# A nanobody against the gliding-motility protein MglA

The starting design is a 125-residue nanobody modelled against a largely helical patch of MglA from unclassified Deltaproteobacteria.

Target sequence: MSTPLEILVYGPDDAGKRSNVGVCYESTSPQRRTGPIALLLGNGFARAYEVRPSLFRVTCPALRLTLLGSSQTPQSVRWELMRRAAGVLFVADSQRDRQNVNHRFLEDLELGLAASGREMAAVPLVLQYNKRDLRGAVGVEEMRTGLNPWFPLVPDFEAMAGVVHGPGVLDSLEGLVLRLG

Starting nanobody: QVQLVESGGGSVQAGGSLRLSCAASGRTLSTHRMAWFRQAPGKERENVAVIYPSGGTTYYAESVKGRFTISRDNAKNTVYLQMNSLKPEDTAVYYCAATNKRGPSALRPESLDYWGQGTQVTVSS

Predicted structure:
Amino acid sequence: MSTPLEILVYGPDDAGKRSNVGVCYESTSPQRRTGPIALLLGNGFARAYEVRPSLFRVTCPALRLTLLGSSQTPQSVRWELMRRAAGVLFVADSQRDRQNVNHRFLEDLELGLAASGREMAAVPLVLQYNKRDLRGAVGVEEMRTGLNPWFPLVPDFEAMAGVVHGPGVLDSLEGLVLRLG
Amino acid sequence: QVQLVESGGGSVQAGGSLRLSCAASGRTLSTHRMAWFRQAPGKERENVAVIYPSGGTTYYAESVKGRFTISRDNAKNTVYLQMNSLKPEDTAVYYCAATNKRGPSALRPESLDYWGQGTQVTVSS
């Protein structure tokens, strides 16, 4: 069996990272999923879930969906996960008062990848504008202008990961799988 | 046209502190990554610190971690380098630099679009 591709689910606390993993995990049959798995990394840990999704329109390799154990995770652990990542799902919070923290986490991702010699534009990456269900969510075009400055644009998706069936979650992950090549 | 002007350099005894400033004119650099580099006599220019537009994401060379702090004031279009516990090996010309390009880290000199003329820092034993 092939080794699972490591997918880092990154973004601010409470932006919906756990909900994204949960939607993918629960939509995968029990025989095709495993977790949680604790990954010990120096003085910290990460939590991972291995899945072989069956609901995508494309053939999907085995994935390891990894997220940080806490927001207090040391830089060395965060950067090690970034170094390992085959692809990144960046989960942004669409609430207006969360836009500054979205930017800070995206900058941290860019710096961590750069520290391992990787350009962010060359790493398989998708952006997710999550929490579209909340009243007052910032418009997608405004968020795109701030978070997606690349040409050509990084693929981006709308999602409501905390709502029943998590609209947009599987679309985001399938979009990322397509970039893994 | 962008001009970066460093200030705050000078001579200090080992263990002392200095604060460098880099004022930008001609363009607001609030969306730019800003960096400090230094060049000691006979050596290549090396990155000292980088600060991202938010002000909260920073990088430091291993040789200065815990002693130097980079910060920025976007309203004043200025970046700072607070240098504490200075050592003779910190003696160098310090350069401010900036880029708004994405991609490679601002850790390499060829990635920076704008450079100041430099300010001398001398640390005596």

Numbering is sequential along each chain, not an antibody scheme, and residues are the nanobody's unless marked as target or MglA. All structures and binding effects are computed rather than measured, and may be mistaken.

In CDR2, Y52 lies against target E107, E110 and L111, and Y59 against target W79 and L111. S54 and T57 hydrogen-bond to target E107. R33 of CDR1 and R102 of CDR3 form salt bridges with target E110. R102 also meets target P149 and W150, while P104 rests on target E119.

## P53->R

With P53->R, predicted binding is far weaker. The proline only grazes target E107, and the mutant cannot be placed reliably. Proline may matter more for the shape of CDR2 than for direct contact.

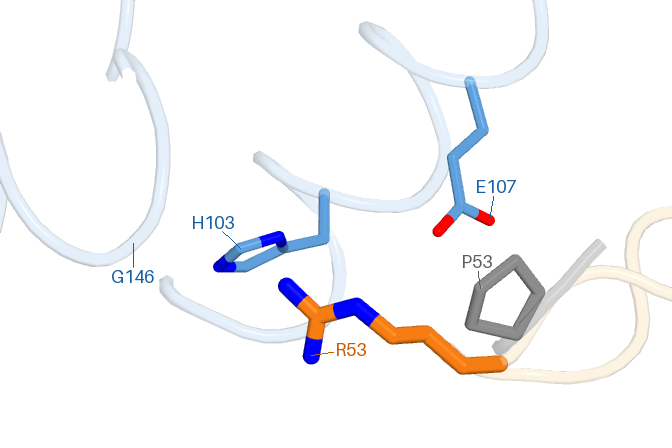
P53->R near target H103, E107 and G146, with the old side chain gray, the new one orange and target residues blue. The close-ups each come from a single predicted structure, whose polar contacts are dashed; the discussion ignores those that don't recur across predictions.

## G103->R and R108->K

The pair G103->R and R108->K ranks better and becomes the working design. Neither side chain explains this: R103 only brushes target E110, and position 108 still has no lasting contact. However, K101 now meets target P149 and L107 meets target A114, suggesting that CDR3 settles differently.

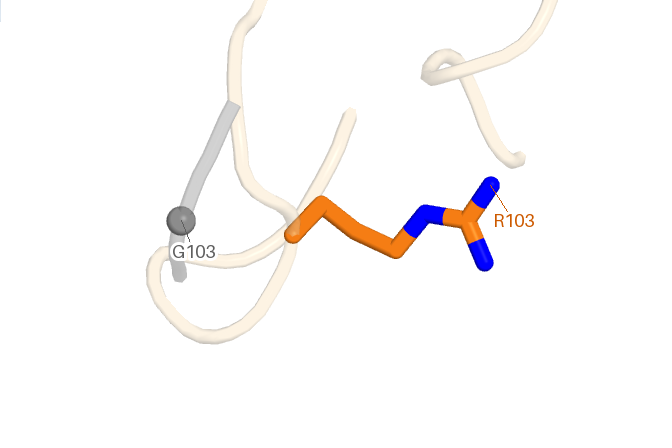
G103->R, with the old binder laid onto the new pose and no target residue close enough to draw.

## Y52->F and L107->G

Together, Y52->F and L107->G are strongly disfavored by the calculation. They remove a hydroxyl from the ring beside target E110 and the side chain resting on target A114. No dependable pose emerges, and either loss could be responsible.

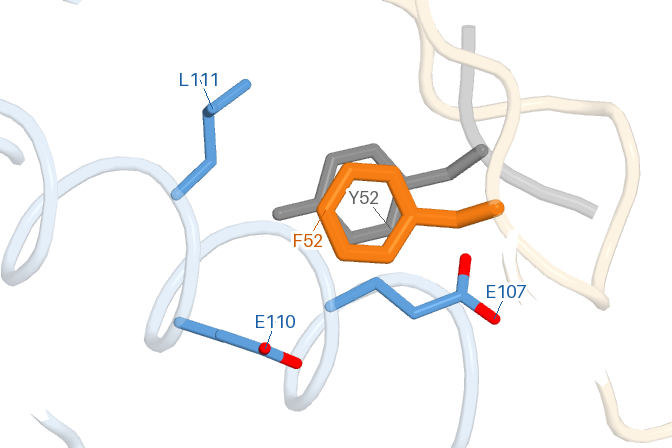
Y52->F beside target E107, E110 and L111.

## S111->N

The S111->N design is predicted to bind more tightly, and the mutation is kept. Neither serine nor asparagine steadily touches MglA here, but Y52 gains a hydrogen bond to target E110, so the benefit may be indirect.

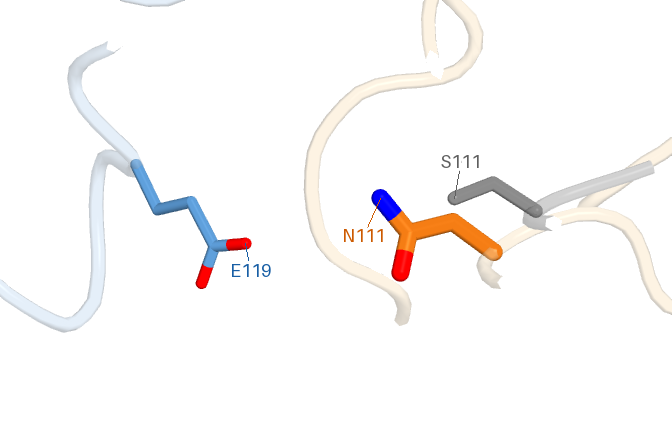
S111->N with target E119.

## Y59->K

Y59->K is expected to give a much weaker binder. The tyrosine covers target W79 and L111, and the lysine design has no reliable placement. A flexible, charged chain probably substitutes poorly for a ring on this nonpolar surface.

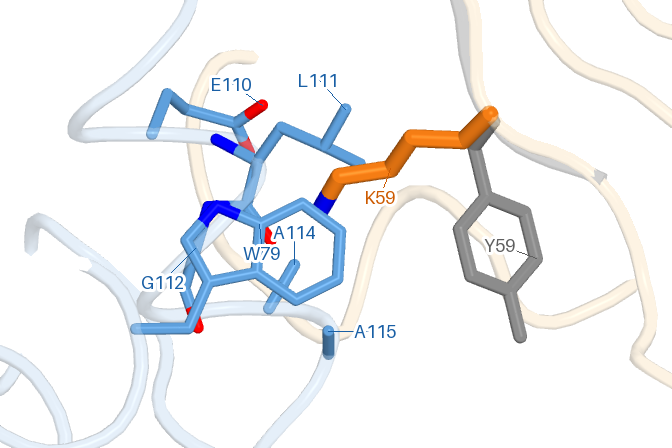
Y59->K laid onto the earlier pose, near target W79, L111, A114 and A115.

## Y52->H and T58->S

Combining Y52->H with T58->S ranks far worse, leaving the pose uncertain. Histidine may be too short to reproduce tyrosine's hydrogen bond to target E110. T58 only skims target L111, though its share of the loss cannot be separated.

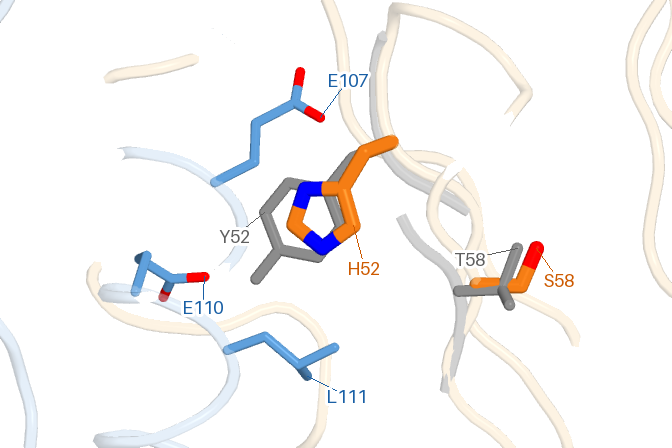
Y52->H and T58->S laid onto the earlier pose, with target E107, E110 and L111.

## Y52->F, G56->D and K101->R

Predicted binding is weaker with Y52->F, G56->D and K101->R. D56 adds a salt bridge to target R104, and R101 retains the lysine's contacts with target G146 and P149. But F52 cannot hydrogen-bond to target E110, and Y59 loses target W79. These losses seem to outweigh the new charge pair.

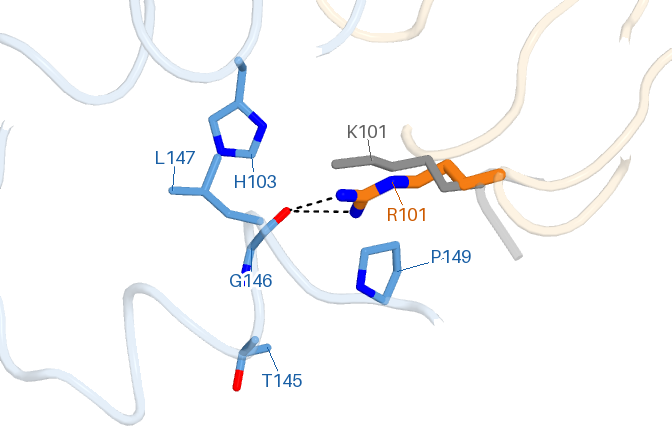
K101->R near target G146, L147 and P149.

## L107->F

The calculation strongly disfavors L107->F. Leucine contacts target A114, whereas phenylalanine also reaches target L111 and A115. The broader contact does not explain the result, though the rigid ring may fit awkwardly against the helix.

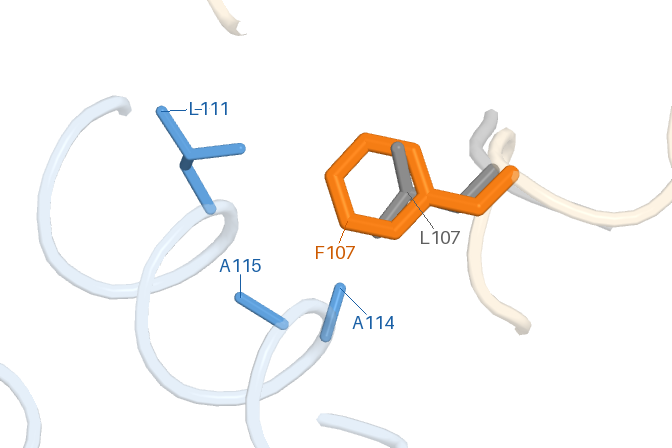
L107->F with target L111, A114 and A115.

## S54->E

The S54->E design is predicted to bind far more weakly, and its pose is unresolved. S54 hydrogen-bonds to target E107 through both backbone and side chain. Glutamate would put a negative charge beside that carboxylate, making repulsion a likely cause.

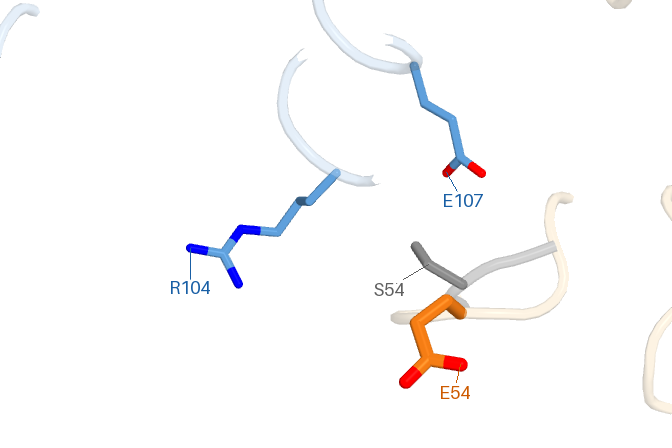
S54->E near target R104 and E107.

## L107->N

L107->N ranks far worse than the working design, with no trustworthy placement. Asparagine is close to leucine in size, but its polar amide is presumably a poor partner for the methyl group of target A114.

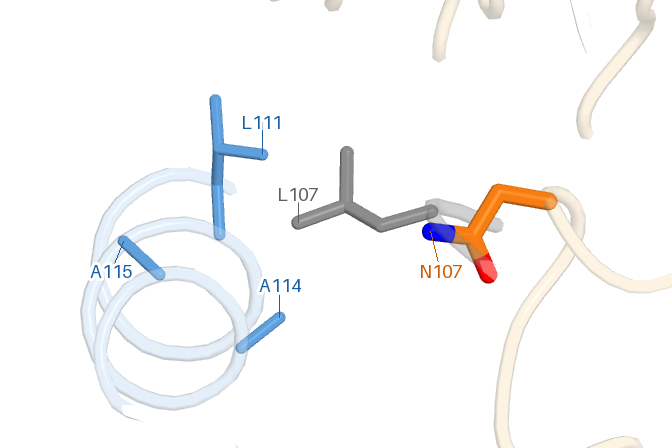
L107->N beside target L111, A114 and A115.

## Y52->G and L107->P

A much weaker binder is expected from Y52->G with L107->P. Glycine removes the ring spanning target E107, E110 and L111, while proline replaces the leucine on target A114 and may distort CDR3. The modelled complex is too uncertain to show what takes their place.

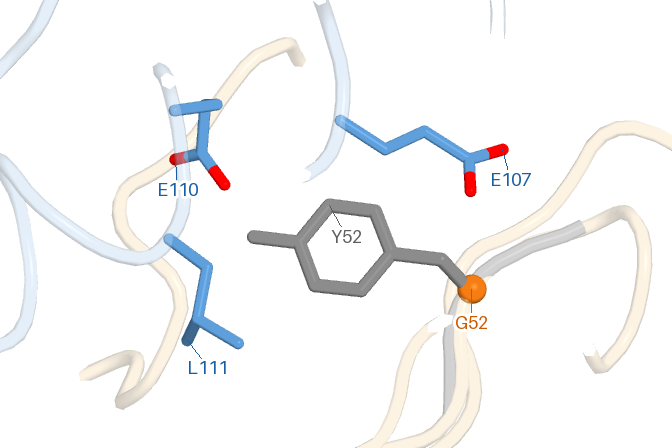
Y52->G laid onto the earlier pose, with target E107, E110 and L111.

## P53->D, R102->K and L107->I

P53->D, R102->K and L107->I together make predicted binding far weaker, and no clear pose results. Aspartate brings negative charge near target E107, lysine may miss arginine's hydrogen bond to the backbone of target P149, and isoleucine changes the shape presented to target A114. Any of these could contribute.

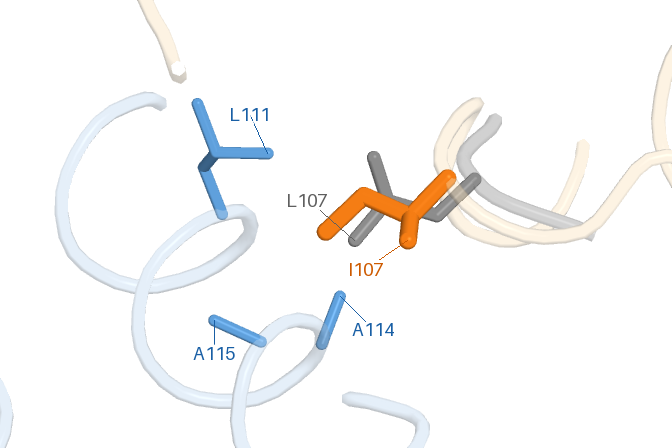
L107->I near target L111, A114 and A115.

## Y52->F

On its own, Y52->F ranks far worse. The ring still lies against target E107, E110 and L111, but the hydrogen bond to target E110 disappears. Since only the hydroxyl is removed, this is good evidence that the bond matters to the prediction.

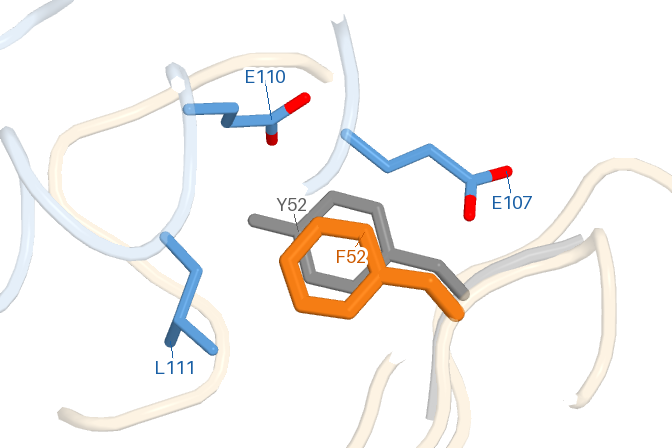
Y52->F with target E107, E110 and L111.

## R103->G, P104->V and L112->F

With R103->G, P104->V and L112->F, the nanobody is predicted to bind much more tightly, and all three enter the working design. Where R103 has no stable contact, the G103 backbone hydrogen-bonds to target E110 and to the backbone of target M120 and A121. V104 takes over proline's place on target E119, and position 112 remains without steady contact.

Nearby, the backbones of R102 and S105 bond to target W150 and E119, respectively, while K101 releases target G146 and P149, and R102 loses its hydrogen bond to target P149. The starting design has G103 without these new bonds, so glycine alone seems insufficient. Removing the neighboring proline may let the loop lie closer, although no design isolates this.

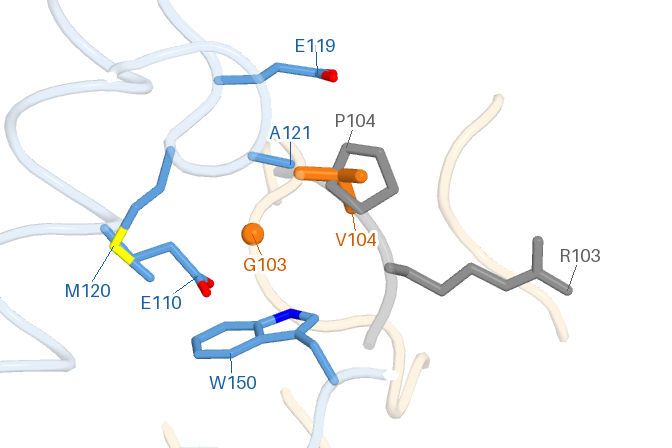
R103->G and P104->V near target E110, E119, M120, A121 and W150, with the old binder laid onto the new pose.

## Y52->F and V104->A

Y52->F plus V104->A is disfavored by the calculation. F52 again lacks the bond to target E110, and the smaller A104 scarcely reaches target E119. The backbone bonds from G103 to target E110 and from S105 to target E119 also go, hinting that valine helps seat the loop.

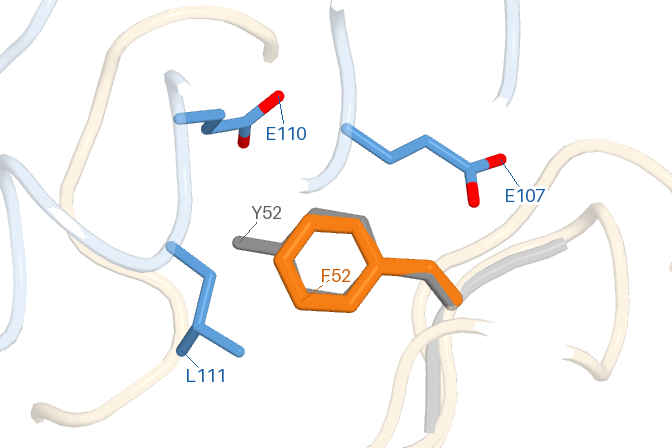
Y52->F alongside target E107, E110 and L111.

## K108->R and N111->S

The reversions K108->R and N111->S leave predicted binding about the same and are not adopted. R108 gains a salt bridge to target E119, while the N111 hydrogen bond and V104 packing on that residue are lost. The exchanges appear to cancel.

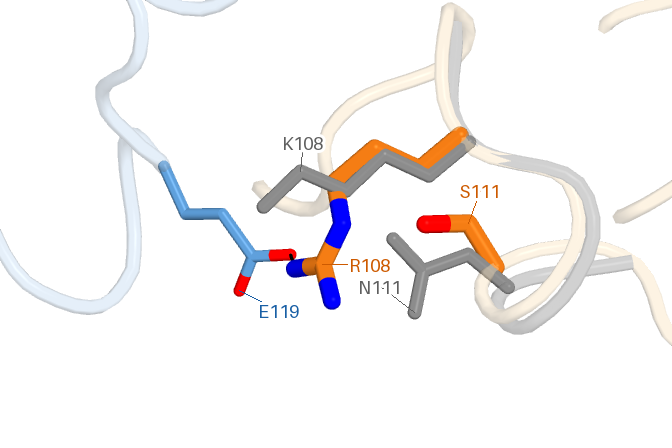
K108->R and N111->S around target E119.

## Y52->S, G103->L and S105->Q

The design carrying Y52->S, G103->L and S105->Q ranks far worse. S52 bonds to target E107 but gives up target E110 and L111. L103 loses glycine's backbone bonds, and Q105 leans on target E119 without bonding to it. New packing by V50, P53 and T57 apparently cannot compensate.

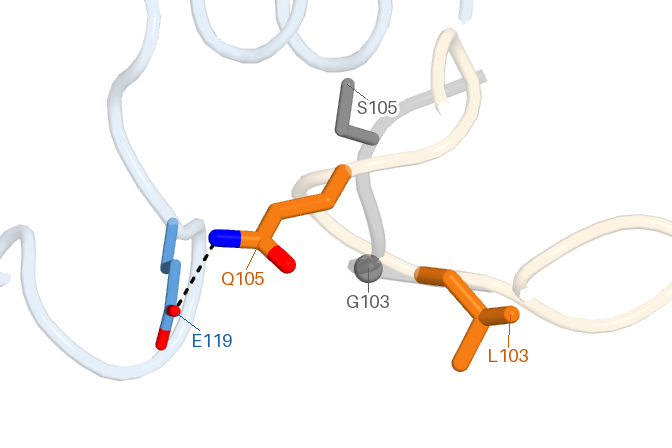
G103->L and S105->Q with target E119, the old binder laid onto the new pose.

## R33->S, Y52->W and L107->I

Predicted binding is much weaker after R33->S, Y52->W and L107->I. Target E110 loses both the R33 salt bridge and the Y52 hydrogen bond, although tryptophan preserves the ring contacts. I107 keeps target A114 but not target A115, Y59 leaves target W79, and S105 no longer bonds to target E119. No single mutation can be blamed.

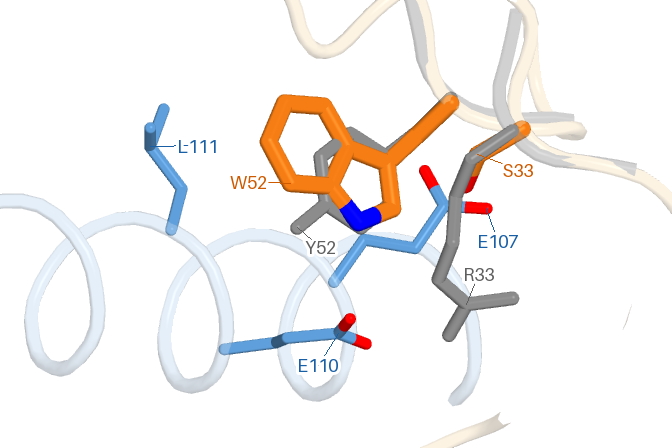
Y52->W and R33->S near target E107, E110 and L111.

## The final design: P104->V, R108->K, S111->N and L112->F

The best design overall carries these four mutations, with position 103 back to glycine. It ranks far better than the start, and its interface is predicted with confidence.

Final sequence: QVQLVESGGGSVQAGGSLRLSCAASGRTLSTHRMAWFRQAPGKERENVAVIYPSGGTTYYAESVKGRFTISRDNAKNTVYLQMNSLKPEDTAVYYCAATNKRGVSALKPENFDYWGQGTQVTVSS

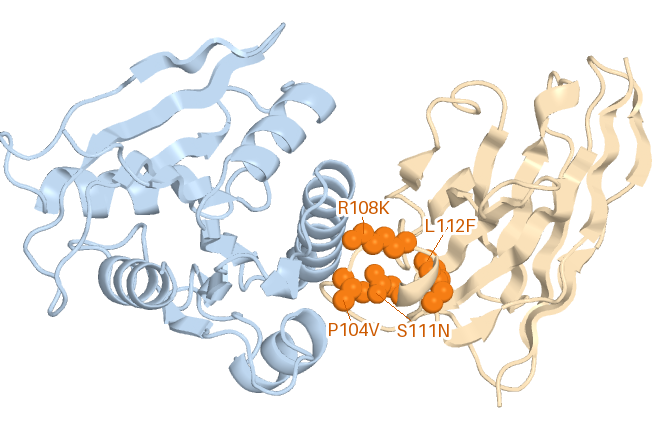
The whole final complex, with MglA pale blue, the nanobody pale orange and side chains that differ from the start as orange spheres.

## What the predictions favor against MglA

The predictions favor hydrogen-bond donors and positive charge facing target E107 and E110, with rings covering the adjacent nonpolar surface. Tyrosine at position 52 supplies both ring and donor, and every design replacing it ranks worse. Small hydroxyl side chains at 54 and 57 serve target E107, Y59 covers target W79 and L111, and R33 pairs with target E110, though T57 and R33 are never tested alone. Proline is preferred at 53.

In CDR3, the favored arrangement is glycine at 103 followed by valine, with the loop's backbone bonding to target E110, E119, M120, A121 and W150. Leucine at 107 suits target A114 and A115, while target E119 accepts either N111 or R108 as a partner.

The calculations argue against charged replacements at 53, 54 or 59, against an aromatic or polar residue at 107, and against giving up the Y52 hydroxyl, even when new contacts appear elsewhere.